Scientist: The target is a DUF3558 domain-containing protein from Streptosporangiaceae: MRSLRPPVALAVVLLSTACTAGDLPPSTSTPVSTRVIADSAPYLCKFVPEQAFRLVTGISGPLKELADGTDQDGACRTPDAYPNPLGLGWATTGDFGSILEDKRKAYTEHGAVTLPSDLGEGLAVHVPNGPLTGQPYEVVAKFRCGGKERLLTMFFAQFAKGRDAIRDMIELMRIAQKRYGRLYACTPGK

The starting minibinder is: RELSKREILERFKEYKDEFLEELEGYSDIFENADSMSEEEFDKELKKLILFFRLRFGDELFKER

Modelled complex:
Amino acid sequence: MRSLRPPVALAVVLLSTACTAGDLPPSTSTPVSTRVIADSAPYLCKFVPEQAFRLVTGISGPLKELADGTDQDGACRTPDAYPNPLGLGWATTGDFGSILEDKRKAYTEHGAVTLPSDLGEGLAVHVPNGPLTGQPYEVVAKFRCGGKERLLTMFFAQFAKGRDAIRDMIELMRIAQKRYGRLYACTPGK
Amino acid sequence: RELSKREILERFKEYKDEFLEELEGYSDIFENADSMSEEEFDKELKKLILFFRLRFGDELFKER
């Protein structure tokens, strides 16, 4: 009779109700357009909170990772769909100033937004009808971490209706730099 | 074996139409590589190498 009661481990399961499951409770009264990006595990491509990514893109299907390169210089993408919903790159070598200047020149006519200075030097942009890749959204930043320059870039295929894609990309970059500092034991901006 | 700079450039040309607007500023190396100085070619190629590494990691630099 009472031997069917769960052990103390099931009390842990009961204590792990919605608040630790990793899924936000559905909020039918909060529109997608006003929901705040949260920095929580699990992460896509090391740097992007999956729940935040799904919120801002509206993607509900499978998201697998395909990564290549090294911890210092590499890329990761989500190849489950074409165009890939997420592409992400990181580098410690290269002429980051020159590539950012070229992007600034190319994207000024598309309303590229300069990142806040606490994120280093970079931009966020939406290039509609531009690339054939189907990833028309880009955020890129050069920032210091551990006394060395680093580059992070993220590419997105879509943003959910009603989201401010530029603002969301800036916040995702903020989270990604914090993740970078945690993964590689450095303080972004220093 | 490591690919030559020209072999790498030929692989990047496969993606020219896919990244048309993003690569618009690199049209000189795609069109005029043979008439560029070696210094100009190397500088522009290094920028393309970074561009593609940030999207594909090392995939485009390996023998197929």
């Amino acid at each position: 009779m009472r031997s069917l009661r769960p052990p103390v481990a099931l009390a842990v399961v009961l204590l792990s109700t919605a608040c630790t499951a990793g899924d936000l409770p559905p909020s039918t009264s909060t529109p997608v357009s006003t929901r705040v990006i949260a920095d929580s595990a699990p992460y896509l491509c090391k740097f992007v909170p999956e729940q935040a990514f799904r919120l801002v893109t509206g993607i509900s299907g499978p998201l697998k990772e395909l990564a290549d390169g090294t911890d210092q210089d590499g890329a990761c993408r989500t190849p489950d769909a074409y165009p890939n919903p997420l592409g992400l790159g990181w580098a410690t070598t290269g002429d980051f100033g020159s590539i950012l200047e070229d992007k600034r020149k190319a994207y000024t006519e598309h309303g590229a937004v300069t990142l806040p200075s606490d994120l280093g030097e970079g931009l966020a942009v939406h290039v509609p009808n531009g690339p054939l890749t189907g990833q028309p959204y880009e955020v890129v930043a050069k920032f210091r971490c551990g006394g060395k320059e680093r580059l992070l870039t993220m590419f997105f295929a879509q943003f959910a209706k009603g989201r401010d894609a530029i603002r969301d990309m800036i916040e995702l970059m903020r989270i990604a730099q914090k993740r970078y500092g945690r993964l590689y034991a450095c303080t972004p901006g220093k | 074996r490591e690919l030559s700079k020209r072999e790498i450039l030929e692989r990047f040309k496969e993606y020219k139409d896919e990244f048309l607007e993003e690569l618009e500023g690199y049209s000189d190396i795609f069109e005029n590589a043979d008439s560029m100085s070696e210094e100009e070619f190397d500088k522009e190629l290094k920028k393309l190498i970074l561009f593609f590494r940030l999207r594909f990691g090392d995939e485009l630099f390996k023998e197929r």

Every structure and effect discussed here is predicted, and none is measured.

Which direction does binding move with p.Phe19Trp, at a binder loop residue resting on the target's Thr133?

Colleague: Downward, by prediction, so the start remains our reference. The variant cannot be placed reliably on the target. Perhaps the larger ring does not fit.

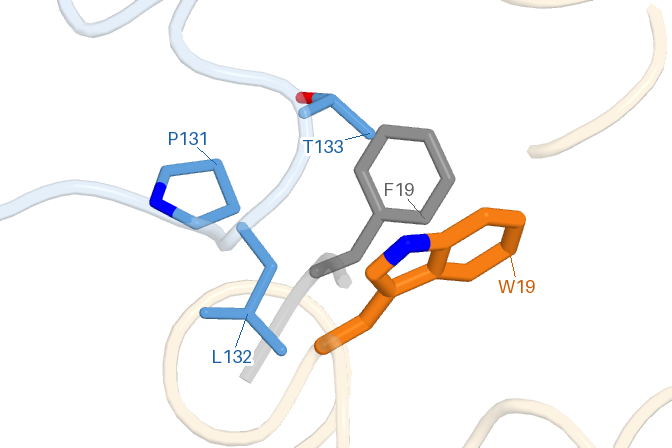
The p.Phe19Trp edit, with the old side chain gray, the new one orange, and target Pro131, Leu132 and Thr133 blue. In every panel, a dashed line is a polar contact in that particular model; the text goes by what most predictions agree on, which may be fewer bonds.

Scientist: Binder Phe56, in helix 4, grazes target Asp68, Ala75 and Arg77. Is p.Phe56Trp beneficial, detrimental or neutral?

Colleague: Detrimental, as modelled. Tryptophan only brushes Ala75, although binder Lys47 gains a hydrogen bond to target Ser98. The extra bulk apparently buys no packing.

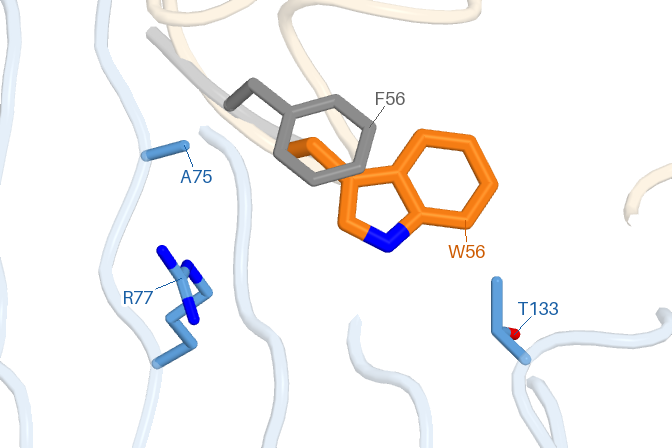
The p.Phe56Trp edit beside target Ala75, Arg77 and Thr133.

Scientist: In helix 2, binder Glu21 hydrogen-bonds to target His110. Does p.Glu21Val improve affinity?

Colleague: Yes, predicted affinity improves, and this design becomes the reference. Valine trades that bond for packing against target Tyr107 and Val127, a patch that probably suits a compact nonpolar group.

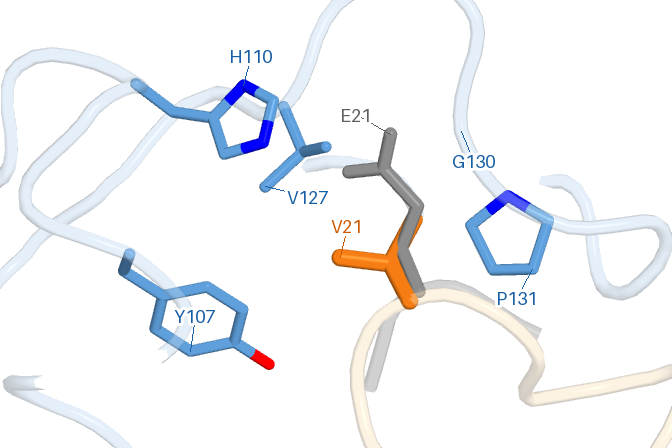
The p.Glu21Val edit among target Tyr107, His110 and Val127.

Scientist: Binder Phe56 now lies against target Arg77. How does p.Phe56Leu rank against the reference?

Colleague: Far below it in predicted binding. Leucine hardly reaches Arg77, and binder Glu59 loses its backbone hydrogen bond to target Asp68. Since tryptophan also fares worse, both the flat face and the size of phenylalanine seem to matter.

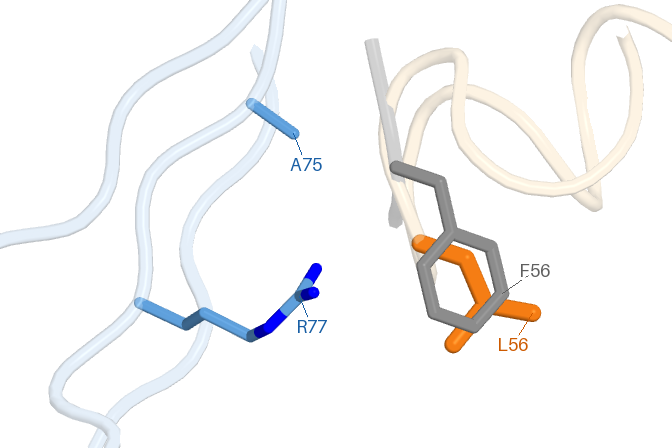
The p.Phe56Leu edit beside target Ala75 and Arg77.

Scientist: Binder Val21 touches target Tyr107 and Val127, while binder Lys47, in helix 4, forms a salt bridge with target Asp102. Is p.Val21Tyr/p.Lys47His stronger or weaker?

Colleague: Much weaker by prediction, with no dependable bound arrangement. Tyrosine may crowd its patch, and the shorter, mostly neutral histidine may forfeit the bridge, but their effects cannot be separated.

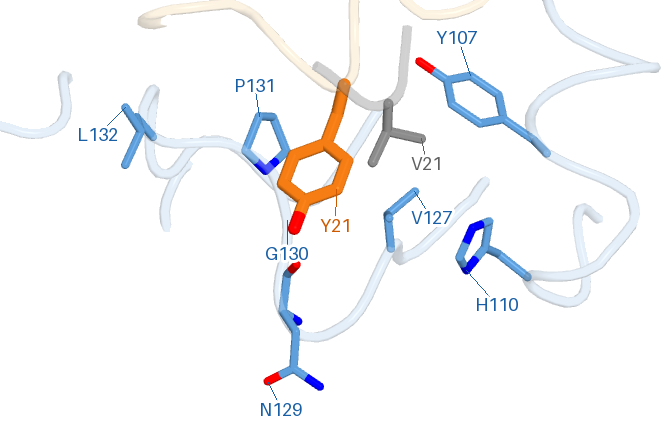
The p.Val21Tyr edit overlaid on the earlier pose, near target Tyr107, His110 and Val127.

Scientist: In helix 1, binder Phe12 has no lasting target contact, and binder Asp17 grazes target Leu132. What is p.Phe12Ile/p.Asp17Glu likely to do to binding?

Colleague: Likely nothing: the prediction is about the same, and the reference stays. Neither new residue holds onto the target, which may explain the tolerance, though binder Glu18 loses a backbone hydrogen bond with target Thr133.

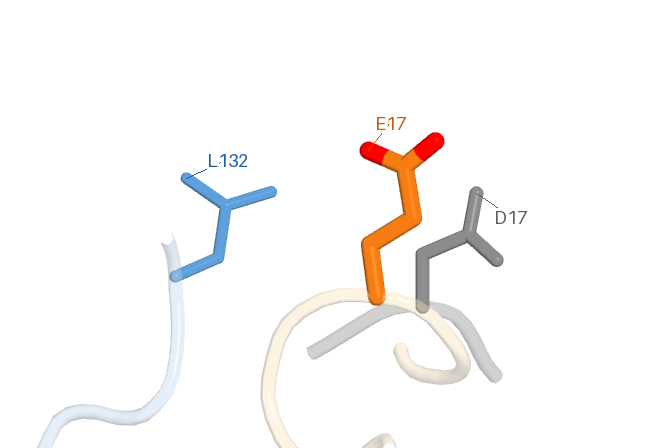
The p.Asp17Glu edit beside target Leu132.

Scientist: Binder Glu24 in helix 2 and Gly25 in the following loop make no consistent contact. Which way does p.Glu24Ser/p.Gly25Pro move binding?

Colleague: Upward in the prediction, and both edits carry forward. Ser24 brushes target Ala106, Pro25 settles against target Asp102 and Ala106, and binder Tyr26 gains packing on Asp102. Proline may add surface while stiffening the loop, though neither edit is tested alone.

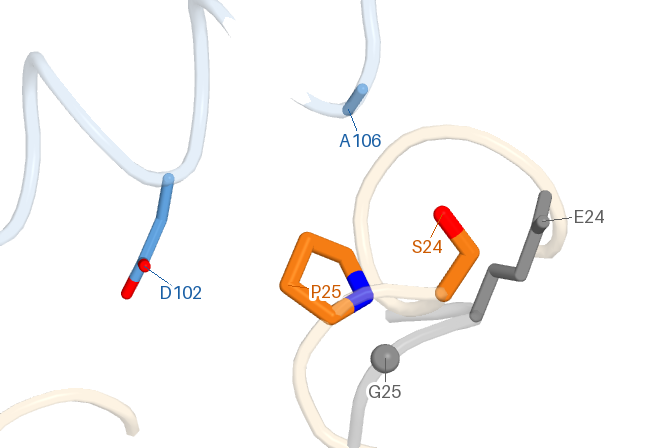
The p.Glu24Ser/p.Gly25Pro edits beside target Asp102 and Ala106.

Scientist: Binder Leu50, in helix 4, nestles against target Phe96 and Ile99. Which label fits p.Leu50Ala?

Colleague: Strongly detrimental, as computed, and the binder's placement becomes uncertain. Alanine is probably too short to cover those hydrophobic side chains.

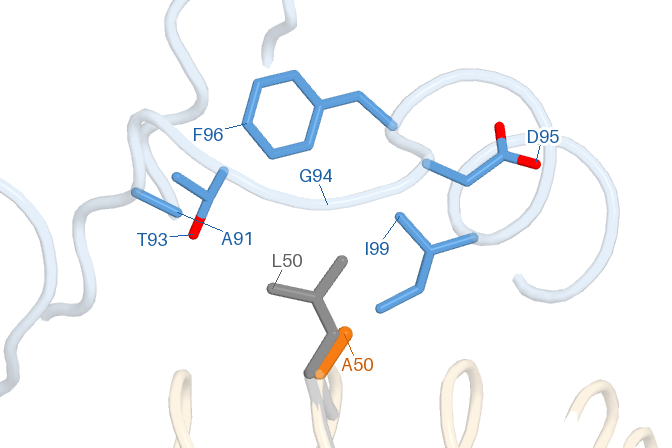
The p.Leu50Ala edit overlaid on the earlier pose, near target Phe96 and Ile99.

Scientist: In the binder's loops, Tyr26 touches and hydrogen-bonds to target Asp102, and Gly57 skims target Asp68 and Ala75. Does p.Tyr26Lys/p.Gly57Phe improve affinity?

Colleague: No, predicted affinity drops sharply. Phe57 reaches target Asp68, Gly69, Asp73 and Gly74, but Lys26 disengages, binder Pro25 loses its packing, and binder Asp58 loses its backbone hydrogen bond to Asp68. The losses seem to outweigh the gains, whichever edit causes them.

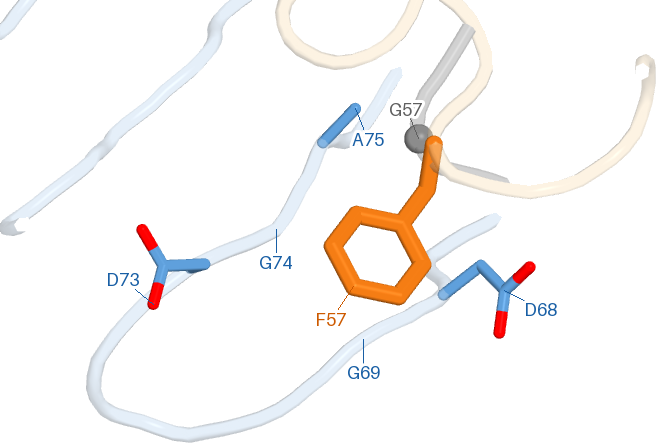
The p.Gly57Phe edit among target Asp68, Gly69, Asp73 and Gly74.

Scientist: Binder Arg53, in helix 4, lightly contacts target Asp73, Gly74 and Ala75. Where does p.Arg53Met rank?

Colleague: About level with the reference in predicted binding, so it is not kept. Methionine sits more snugly against Asp73 and Gly74, but that brings no evident benefit.

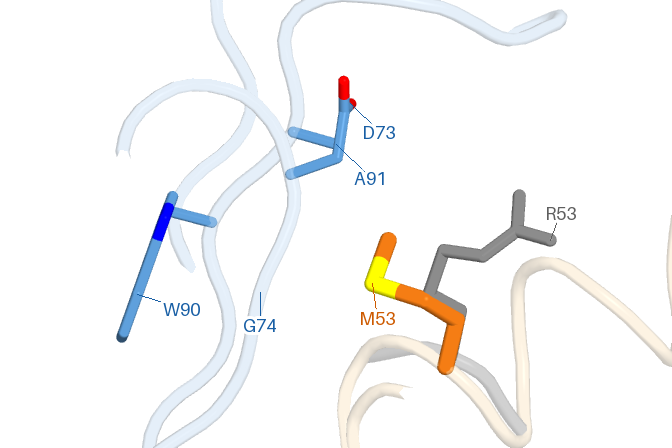
The p.Arg53Met edit near target Asp73, Gly74, Trp90 and Ala91.

Scientist: Binder Glu22, in helix 2, leans on target Tyr107, and binder Arg55, in helix 4, on target Phe155. Stronger or weaker with p.Glu22Leu/p.Arg55Val?

Colleague: Far weaker, as modelled, with no trustworthy placement. Long charged side chains can lie against rings while keeping their tips in polar surroundings. Either nonpolar replacement might spoil that arrangement.

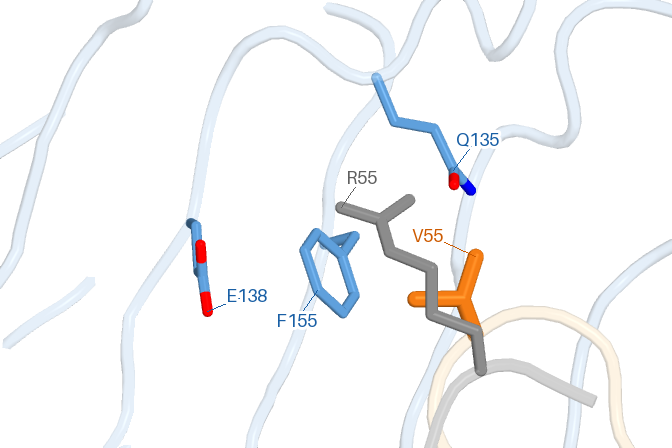
The p.Arg55Val edit near target Gln135, Glu138 and Phe155.

Scientist: Binder Val21 covers target Tyr107 and Val127, and binder Pro25 meets target Asp102 and Ala106. What should restoring the starting residues, p.Val21Glu/p.Pro25Gly, do?

Colleague: It is expected to diminish binding greatly. Glu21 shifts to target Gly130, Gly25 loses contact, and binder Glu22 and Tyr26 lose their packing too. This supports the earlier gains without showing how much each position contributes.

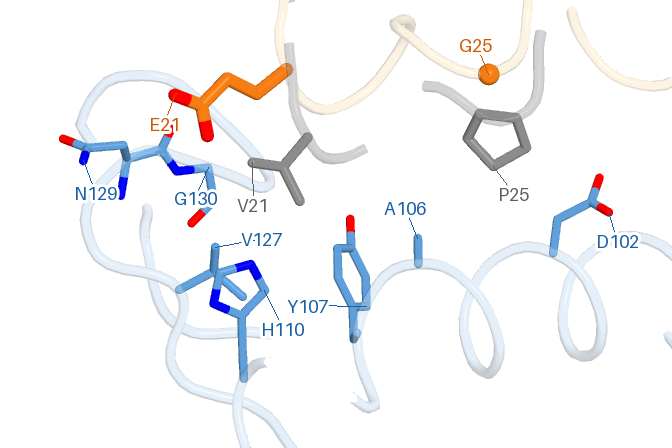
The p.Val21Glu/p.Pro25Gly edits near target Asp102, Ala106, Tyr107, Val127 and Gly130.

Scientist: With binder Glu22 resting on target Tyr107, which direction does binding take after p.Glu22Asp?

Colleague: Steeply downward, by prediction. Asp22 hydrogen-bonds to Tyr107, but binder Val21 leaves that ring and binder Tyr26 lets go of target Asp102. The charge is unchanged, so shorter reach is the likely problem.

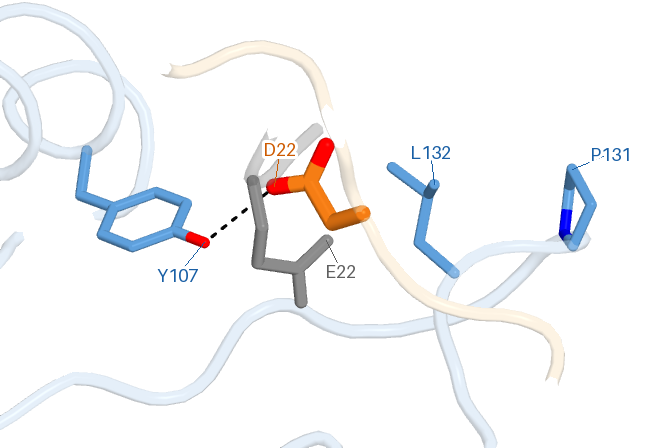
The p.Glu22Asp edit beside target Tyr107, Pro131 and Leu132.

Scientist: Binder Leu50 contacts target Phe96 and Ile99. Binder loop residue Glu59 bridges to target Arg77 and makes a backbone hydrogen bond to target Asp68, despite their like charges. How would you label p.Leu50Ala/p.Glu59Asp?

Colleague: Severely detrimental in the prediction, with no reliable complex. The alanine edit does that alone, so we learn little about Asp59.

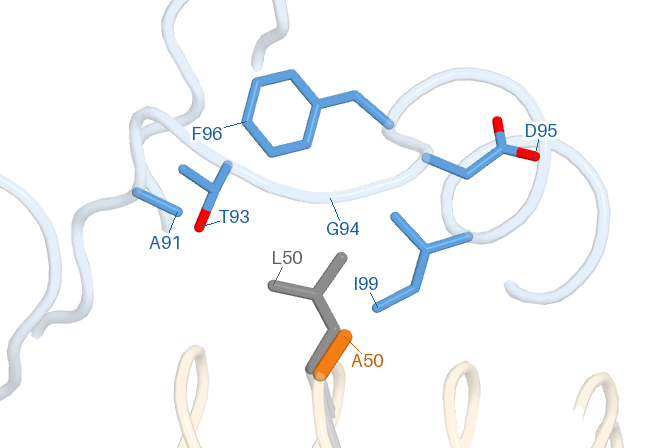
The p.Leu50Ala edit superimposed on the earlier pose, with target Gly94, Phe96 and Ile99.

Scientist: Binder Glu18, in helix 1, sits against target Thr133. Does p.Glu18Phe raise affinity?

Colleague: No, computed affinity falls a long way, and where the binder sits is unclear. A rigid nonpolar ring may suit this target loop less than a flexible polar side chain.

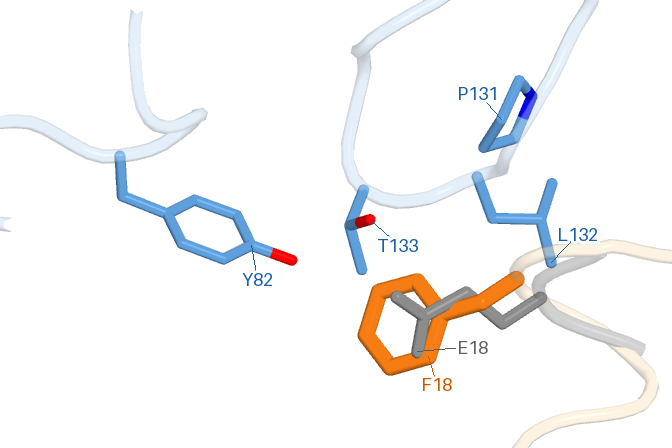
The p.Glu18Phe edit overlaid on the earlier pose, near target Tyr82 and Thr133.

Scientist: Binder Leu54, in helix 4, presses on target strand residues Gly89, Trp90, Leu151 and Thr153, and binder Glu59 still pairs with target Arg77. How does p.Leu54Ile/p.Glu59Gln rank?

Colleague: Far below the reference, as predicted, and without a convincing placement. Isoleucine branches nearer the backbone and may fit poorly, while glutamine removes the bridge's charge. Either could be responsible.

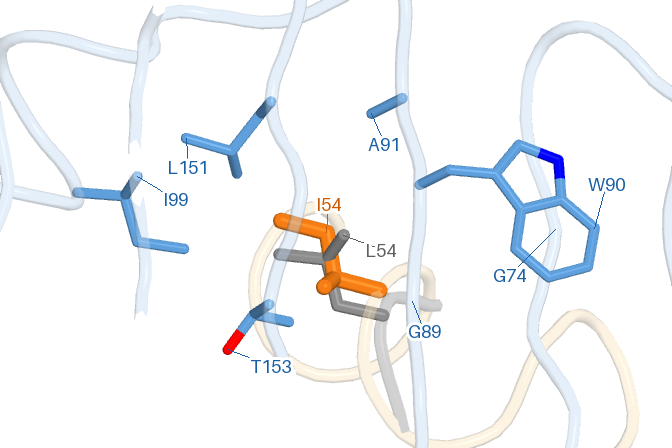
The p.Leu54Ile edit overlaid on the earlier pose, among target Gly89, Trp90, Leu151 and Thr153.

Scientist: Binder Phe51, also in helix 4, just grazes target Ile99. Is p.Phe51Ile stronger or weaker?

Colleague: Stronger by prediction, making this design the reference. Ile51 has no persistent target contact, but binder Val21 adds packing on target His110, and binder Glu22 gains a salt bridge to target Lys103 while nearing the target's negative Glu138. The benefit looks indirect, perhaps because a smaller residue lets its neighbours settle.

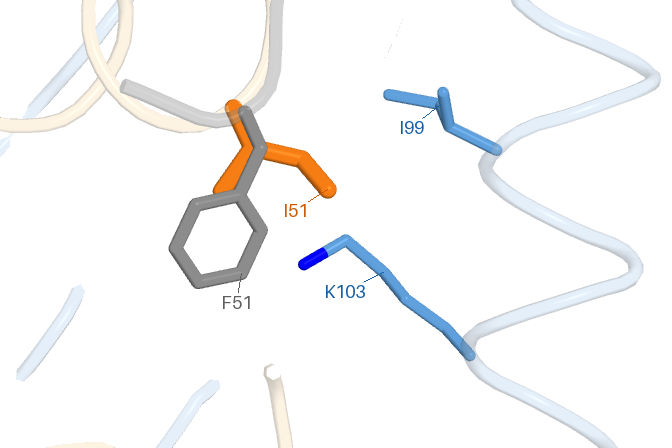
The p.Phe51Ile edit near target Ile99 and Lys103.

Scientist: Now that binder Glu22 engages target Lys103 as well as Tyr107, what is p.Glu22Asp likely to do?

Colleague: Greatly diminish predicted binding again. Asp22 hydrogen-bonds to Tyr107 but lacks the salt bridge, and binder Glu18 loses hydrogen bonds to target Tyr82 and Gly134. Glutamate's length seems to matter in both settings.

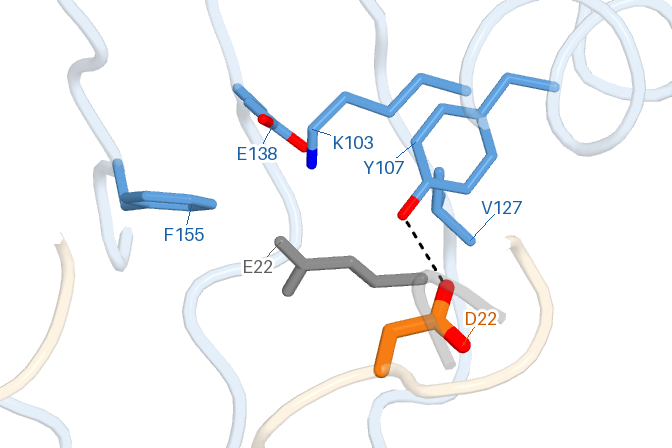
The p.Glu22Asp edit among target Lys103, Tyr107 and Glu138.

Scientist: Which design comes out best overall?

Colleague: The one carrying p.Glu21Val/p.Glu24Ser/p.Gly25Pro/p.Phe51Ile, which has a confidently modelled interface and is predicted to bind far better than the start: RELSKREILERFKEYKDEFLVELSPYSDIFENADSMSEEEFDKELKKLILIFRLRFGDELFKER

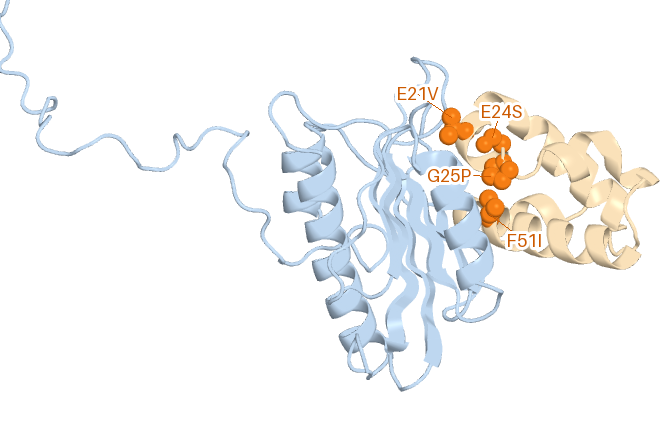
The final complex, with the target pale blue, the binder pale orange and side chains differing from the start as orange spheres.

Scientist: What does this target want from a binder?

Colleague: The predictions favor well-fitted nonpolar side chains: binder Leu50 on target Phe96 and Ile99, binder Val21 on target Tyr107, His110 and Val127, and binder Phe56 on target Arg77. Just off the interface, isoleucine is preferred to phenylalanine at binder position 51. They also favor long polar side chains, with binder Glu18 reaching target Tyr82 and binder Glu22 reaching target Lys103.

Evidence from combined edits is less certain, but supports keeping binder Pro25, Tyr26 and Lys47 around target Asp102, binder Leu54 on the target's strands, binder Arg55 on target Phe155, and binder Glu59 paired with target Arg77.

On the binder, the predictions argue against shortening Glu22 or Leu50, putting phenylalanine at 18, tryptophan at 19 or 56, or leucine at 56, and gaining a new contact at the cost of established ones.